Side-chain replacements in a minibinder for a Rhizobium CHAD domain-containing protein

The target is a CHAD domain-containing protein from Rhizobium, possibly a single domain of it. Its site is a mostly helical surface with a short loop, where nonpolar side chains lie among arginines and glutamates.

Target sequence: MHDNLEPLKGSPVPRQAEILEAIRQVRNVVRSSALDCGCRDRVSEAIQRLESFELKRARKRLRSAVREQKRKISSLLSLLGDFDMQNSDSFELGVLMEASLLLLDIAAEASAGSGLVRSLLLLERHAEEHTFALRHDPNKDMVG

Starting binder, 67 residues: DDRLERRFRRLLSDADDDDSDDGDPFIEFLEELRKIFGGDSPDSFEVFQRIVAILADFLEFREEEEE

This is the structural model for those sequences.
Amino acid sequence: MHDNLEPLKGSPVPRQAEILEAIRQVRNVVRSSALDCGCRDRVSEAIQRLESFELKRARKRLRSAVREQKRKISSLLSLLGDFDMQNSDSFELGVLMEASLLLLDIAAEASAGSGLVRSLLLLERHAEEHTFALRHDPNKDMVG
Amino acid sequence: DDRLERRFRRLLSDADDDDSDDGDPFIEFLEELRKIFGGDSPDSFEVFQRIVAILADFLEFREEEEE
Repeated sequence: MHDNLEPLKGSPVPRQAEILEAIRQVRNVVRSSALDCGCRDRVSEAIQRLESFELKRARKRLRSAVREQKRKISSLLSLLGDFDMQNSDSFELGVLMEASLLLLDIAAEASAGSGLVRSLLLLERHAEEHTFALRHDPNKDMVG
Repeated sequence: DDRLERRFRRLLSDADDDDSDDGDPFIEFLEELRKIFGGDSPDSFEVFQRIVAILADFLEFREEEEE
């Protein structure tokens, strides 16, 4: 199944695109304005600091969310372990149904966690690409 | 004007900012912009307001995600 923008139910837009899009819109507003070169440079530096901080915060938040998904999965696995500990030679239909629902819950949390890790990967790639572009910007790194 | 900036500050203060009493990056950013734009034309004020609107929309969306 090829799903471009369905990482969560009812959430069609990727979260990382939100901060990158917001920063891009802010830069467009500054670029299309009649600010002089000195003001534009100072504003651009301020935007860059804000972007760097927000990317760092987004990375920290995503790592925390992945950690939380791990905790949820561990808790669900513990509940399955309790099912094993009841030690029944024959399984009632209700017991089998609960085990099936727990496994479905684990699969759902794992799928959500995978999406979060992919978002973290994309964020790391963007941060790496952004840092490289700043170093190789000919307007900023030109001699004199 | 005042209401948008006050709403923006309230959104930032609802974030769990421990120890960072004036370390909110959006507030620092807006204060720096005011300093850069201070004493300039009305066009600078319009640019500032548009930037605040963009960031307020993003912060409001982020606050919903946290809940």

All structures and outcomes here are computed, and no experiment supports the judgments of interface quality. The binder meets the site with its second and third helices. Each variant is made from the baseline, the best design so far, and compared with it. A replacement is carried forward only when its variant becomes the baseline.

1. What follows from F to H at position 26 and L to M at position 33, both in helix 2? The pair is predicted to be harmless, and the baseline stays. Binder F26 lies against target L50 and E54, while histidine keeps L50, reaches F53 and hydrogen-bonds to E54. Methionine touches target V43 as leucine does. Binder E32 also switches its salt bridge from target R49 to R42, so the tie may reflect exchanges of comparable contacts.

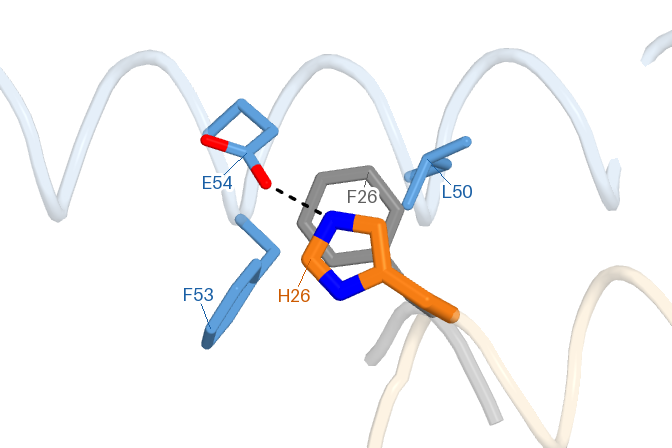
F to H at position 26 beside target L50, F53 and E54, with the old side chain gray, the new one orange and the target's residues blue. Each close-up shows one of several predicted models, with close polar atoms joined by dashes; the text goes by what most predictions agree on, which may be fewer bonds.

2. How does L to T at position 55, in helix 3, fare? The score is about level. Leucine rests against target V26, whereas the shorter, more polar threonine has no lasting contact. Binder F29 now reaches V26, which may make up for the loss.

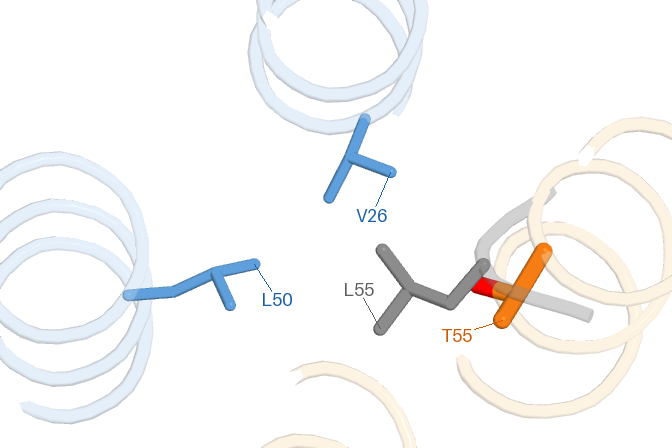
L to T at position 55, with target V26 and L50.

3. What is the effect of E to A at position 32, in helix 2? It is computed to be highly unfavorable, and the binder can no longer be placed reliably. Glutamate lies against target A46 and forms a salt bridge with R49, but alanine has neither its reach nor its charge. Since variant 1 loses those particular contacts without penalty, the need may be for an acid near the target's arginines, with some freedom of partner.

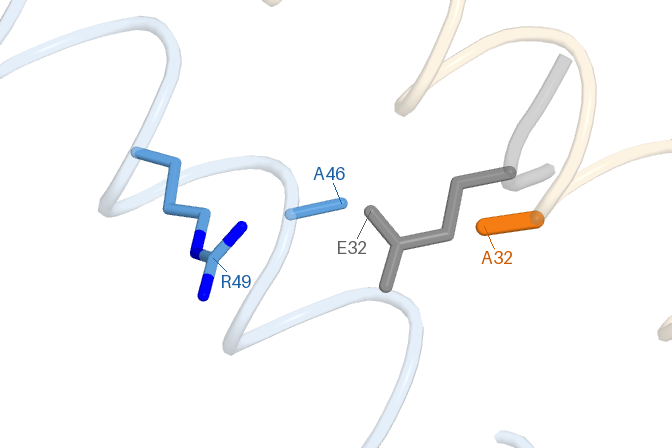
E to A at position 32, with target A46 and R49.

4. What comes of S to N at position 44 and F to Y at position 61, in helix 3? Together they are predicted to make little difference. Serine only grazes target L35, and asparagine settles against it. Tyrosine keeps phenylalanine's contact with target R15 and adds E18 and I19. The binder shifts, however, losing contacts that include its E32 salt bridge to target R49, which may offset the gains.

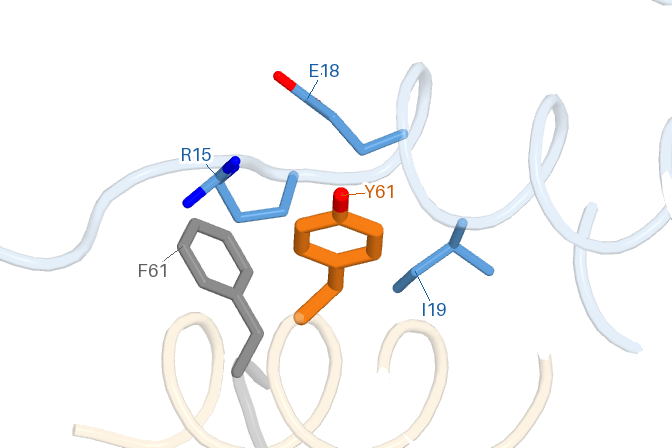
F to Y at position 61, with target R15, E18 and I19.

5. How does the binder respond to F to W at position 29, E to Q at position 32, L to Y at position 55 and R to E at position 62? This variant is far inferior by the score, with no dependable docked arrangement. Larger rings replace F29, which sits against target A46, I47 and L50, and L55, which meets target V26. Position 32 loses its charge, and position 62 puts an acid where arginine pairs with target E54. Crowding or altered charge could be responsible, but the four effects cannot be separated.

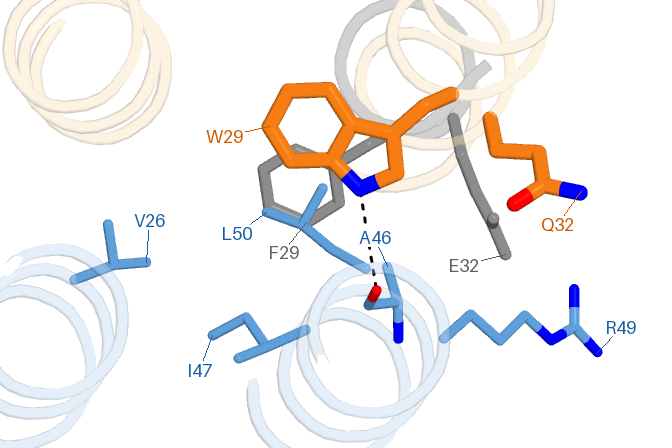
F to W at position 29 and E to Q at position 32, with target V26, A46, I47, R49 and L50.

6. What about F to A at position 29, E to R at position 32, D to T at position 40 and F to L at position 58? The set is predicted to be very harmful, leaving the binder's placement uncertain. It removes the ring against target A46, I47 and L50 and the ring against E18, I19 and A22, and it puts a positive charge near target R49. Binder D40, in a loop, has no regular partner to lose. Poorer nonpolar coverage and repulsion are both plausible causes.

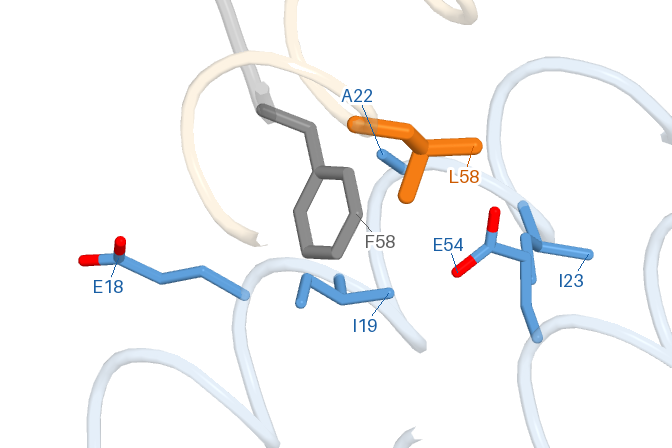
F to L at position 58, with target E18, I19, A22, I23 and E54.

7. Where do L to F at position 33, D to S at position 40, R to Y at position 50 and E to Q at position 65 lead? They are computed to be strongly unfavorable, and no trustworthy complex emerges. Rigid rings replace the more flexible chains touching target V43 and V29, and might fit poorly there. Glutamine also lacks the charge for binder E65's salt bridges to target R15 and R61, while position 40 starts with no lasting contact. No one replacement can be blamed.

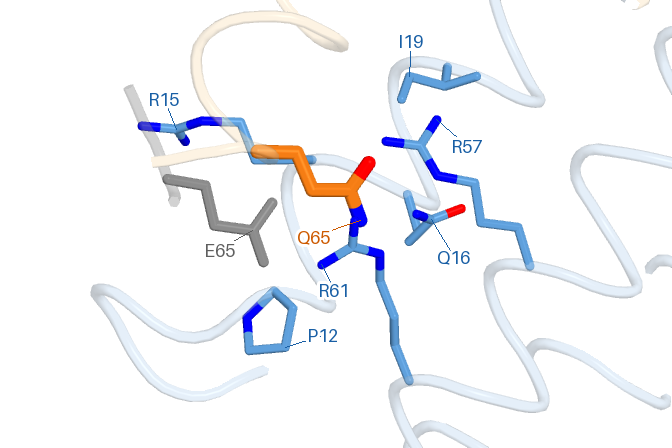
E to Q at position 65, with target P12, R15, Q16, I19, R57 and R61.

8. What happens with A to Q at position 15, in helix 1, and L to W at position 33? The score falls sharply, and the docking becomes unreliable. Binder A15 has no steady partner, so suspicion falls on the bulky tryptophan where leucine meets target V43. That inference fits methionine being tolerated and phenylalanine appearing in another poor variant, though neither ring is tested alone.

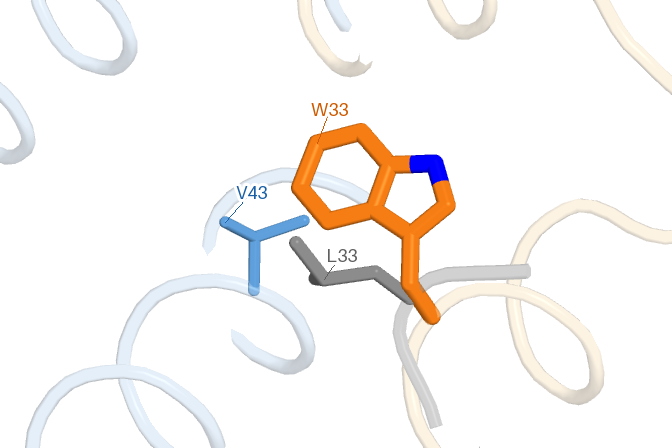
L to W at position 33, with target V43.

9. What does E to Q at position 65, near the end of helix 3, do by itself? It is predicted to be harmless. The salt bridges to target R15 and R61 disappear, but glutamine still lies against R15 and hydrogen-bonds to it. The charge therefore seems dispensable, and variant 7's decline probably involves its other replacements.

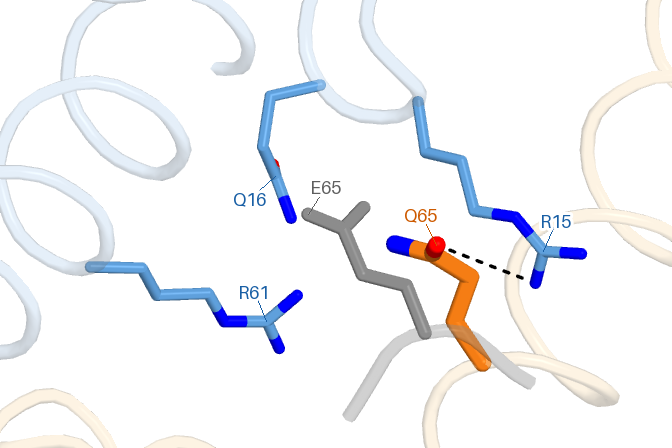
E to Q at position 65, with target R15, Q16 and R61.

10. How do R to K at position 50 and E to D at position 65 compare with the baseline? The variant is inferior by the score, and its position on the target is doubtful. Both replacements keep their charge but shorten the side chain, one at target V29 and the other at R15 and R61. The former contacts do not settle why such conservative changes cost anything.

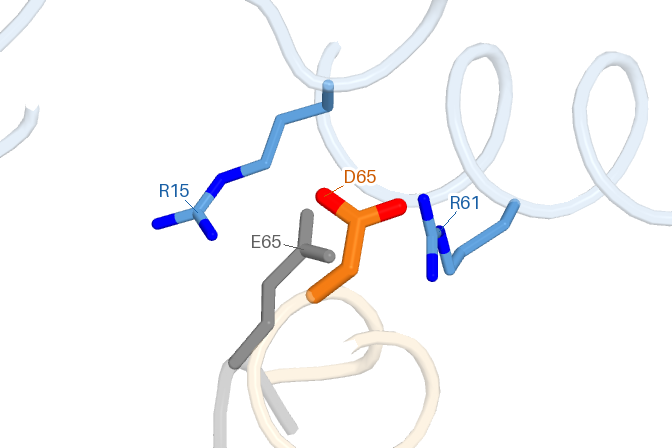
E to D at position 65, with target R15 and R61, the variant laid onto the earlier design's pose.

11. What results from D to M at position 22, in a loop, and E to K at position 65? The pair is computed to be favorable and becomes the baseline. Position 22 has no steady target contact before or after, and lysine gives up glutamate's contacts with target R15 and R61. The contacts do not explain the gain. Removing two acids from a very acidic binder might ease internal repulsion, but neither replacement earns the credit alone.

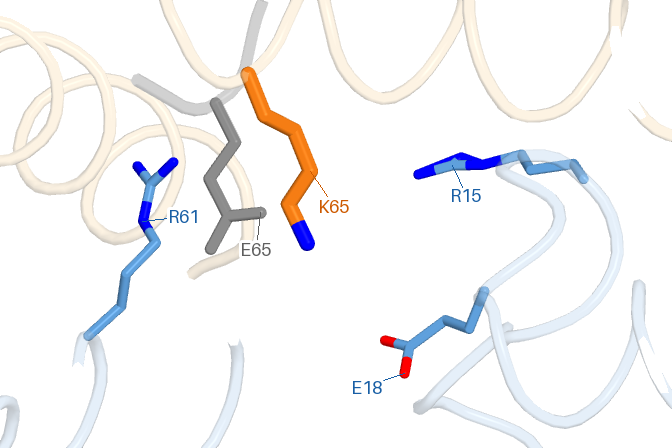
E to K at position 65, with target R15, E18 and R61.

12. What does D to E at position 43, in helix 3, bring? By the score it is about equal to the new baseline and is not kept. Aspartate only brushes A34 in the target's loop, while glutamate, one methylene longer, rests against it. That small added contact brings no evident benefit in this setting.

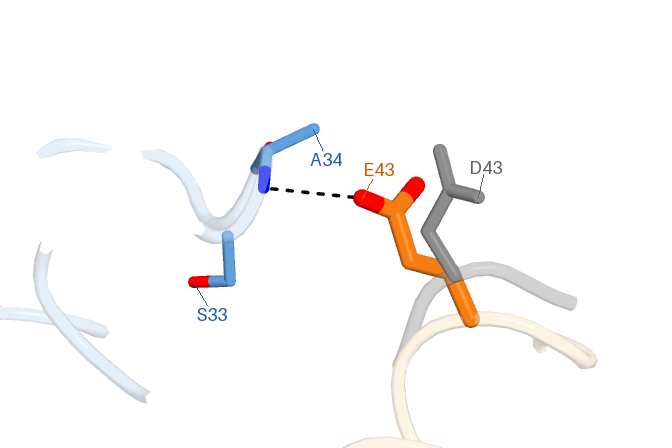
D to E at position 43, with target S33 and A34.

13. How do F to Y at position 37, in helix 2, and E to A at position 66, in helix 3, turn out? They are predicted to be neutral together. Phenylalanine touches target L35 and V43. As the binder shifts, tyrosine keeps L35, loses V43 and hydrogen-bonds to S33. Alanine drops binder E66's salt bridge to target R61, so gains and losses may cancel.

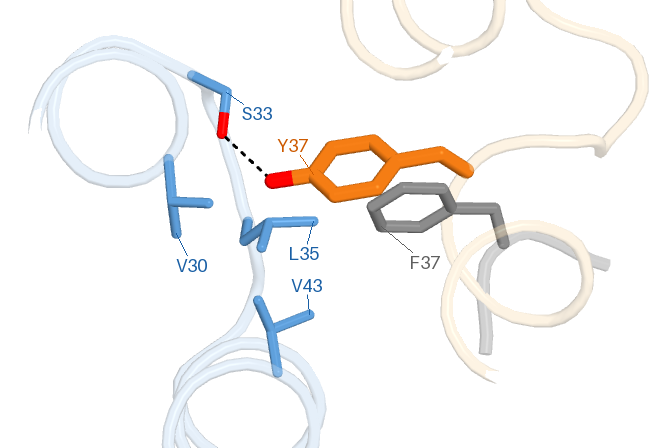
F to Y at position 37, with target V30, S33, L35 and V43.

14. What follows from E to M at position 32 and I to R at position 54? The pair is computed to be severely unfavorable, with no reliable binding geometry. Binder E32, which in this baseline touches only target A46, loses its charge. Binder I54 lies against target A22, Q25 and V26, a largely nonpolar patch that would probably accommodate a long, charged arginine badly. Either replacement could account for the decline.

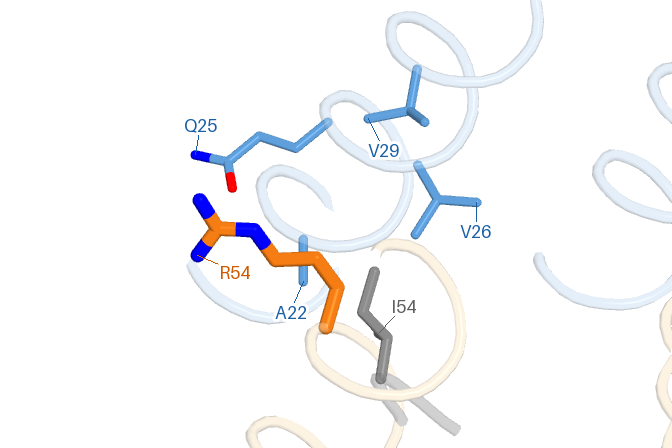
I to R at position 54, with target A22, Q25, V26 and V29.

15. What is the effect of D to Y at position 17, E to W at position 32, F to K at position 58 and F to I at position 61? This variant is much inferior by the score and cannot be docked with confidence. Binder D17 and F61 have no regular partners in this baseline. The likelier causes are tryptophan displacing the acid beside target A46, and lysine displacing the ring that covers target E18, I19 and A22.

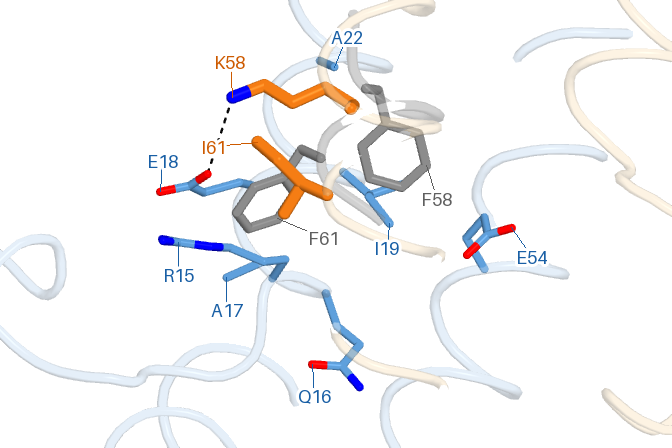
F to K at position 58 and F to I at position 61, with target R15, Q16, A17, E18, I19, A22 and E54.

16. What comes of L to F at position 12, D to Y at position 17, F to Y at position 29 and L to E at position 55? They are predicted to be very harmful, and the modelled placement is unreliable. Binder L12 and D17 make no lasting target contact. The other replacements bring a hydroxyl toward target A46, I47 and L50 and a charge toward V26. Burying polar groups may be costly here, although the small, uncharged threonine is tolerated at position 55.

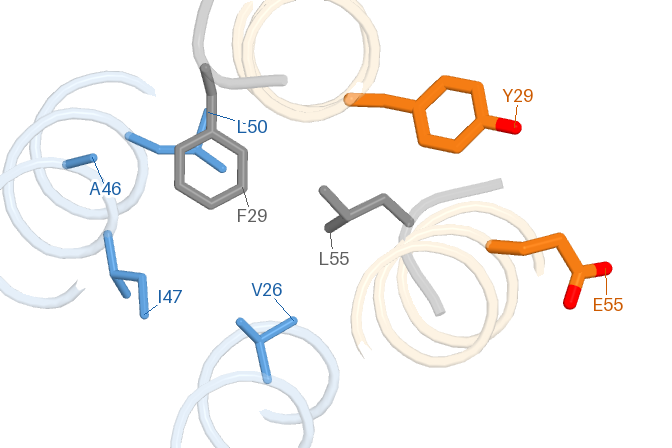
F to Y at position 29 and L to E at position 55, with target V26, A46, I47 and L50, the variant laid onto the earlier design's pose.

17. How does the binder fare with D to E at position 18, F to L at position 37, V to T at position 47 and R to Q at position 50? The variant is superior by the score, and all four are carried forward. Loop position 18 stays without a steady partner, and the others keep theirs: L37 meets target L35 and V43, T47 meets L35, and Q50 meets V29. The binder shifts, and its D21 gains a salt bridge to target R61. Smaller side chains at 37 and 50 may permit this seating, but no effect is isolated.

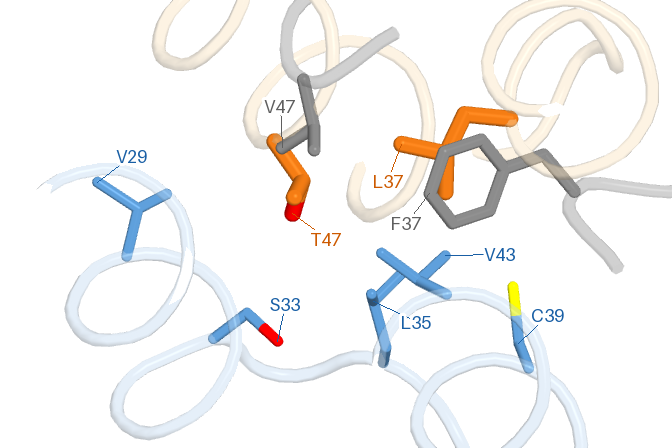
F to L at position 37 and V to T at position 47, with target V29, S33, L35, C39 and V43.

18. What does D to E at position 43 do on this baseline? It is predicted to be helpful and is kept. Both acids touch target A34. Elsewhere, binder F61 loses contact with target E18, and binder K65 approaches the like-charged target R15, neither of which explains a gain. Since the same replacement is neutral in variant 12, its value seems to depend on the surrounding design.

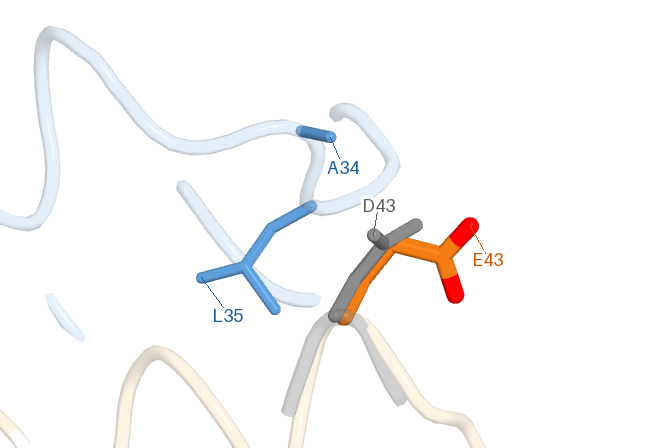
D to E at position 43, with target A34 and L35.

Variant 18 is the best design overall, far superior to the start by the score, with a confidently predicted interface. It combines the replacements of variants 11, 17 and 18.

Final binder: DDRLERRFRRLLSDADDEDSDMGDPFIEFLEELRKILGGDSPESFETFQQIVAILADFLEFREEKEE

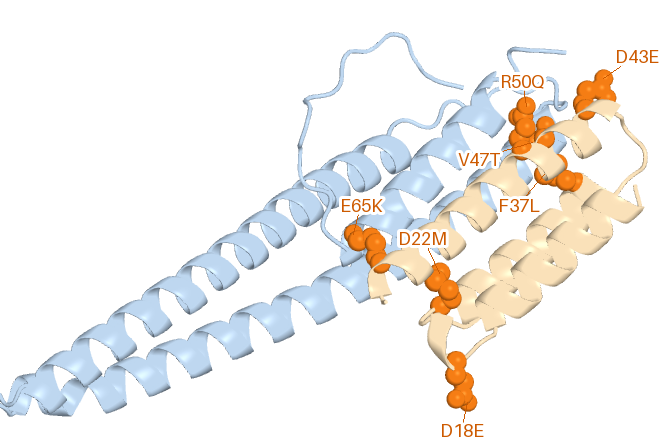
The whole final complex, with the target pale blue, the binder pale orange and the side chains that differ from the start as orange spheres.

The predictions favor a nonpolar core on two binder helices. In helix 2, P25 meets target F53, F26 meets I19 and L50, F29 covers A46, I47 and L50, and L33 and I36 meet V43. In helix 3, I51, I54 and L55 gather around target V26, while F58 covers E18, I19 and A22. Glutamate at binder position 32, near target R49, has the clearest support: every variant replacing it fares far worse, including alanine alone.

Around the target's V29 and its loop, the favored combination is binder L37, E43, T47 and Q50, with D21 pairing with target R61 farther along the site. Binder positions 26, 55 and 61 accept some modest polar replacements, and position 65 needs no acid, its lysine finally pairing with target E18.

The predictions argue against losing E32 and, more tentatively because these replacements come in groups, against rings at binder position 33, departures from phenylalanine at 29 or 58, and charges at 54 or 55.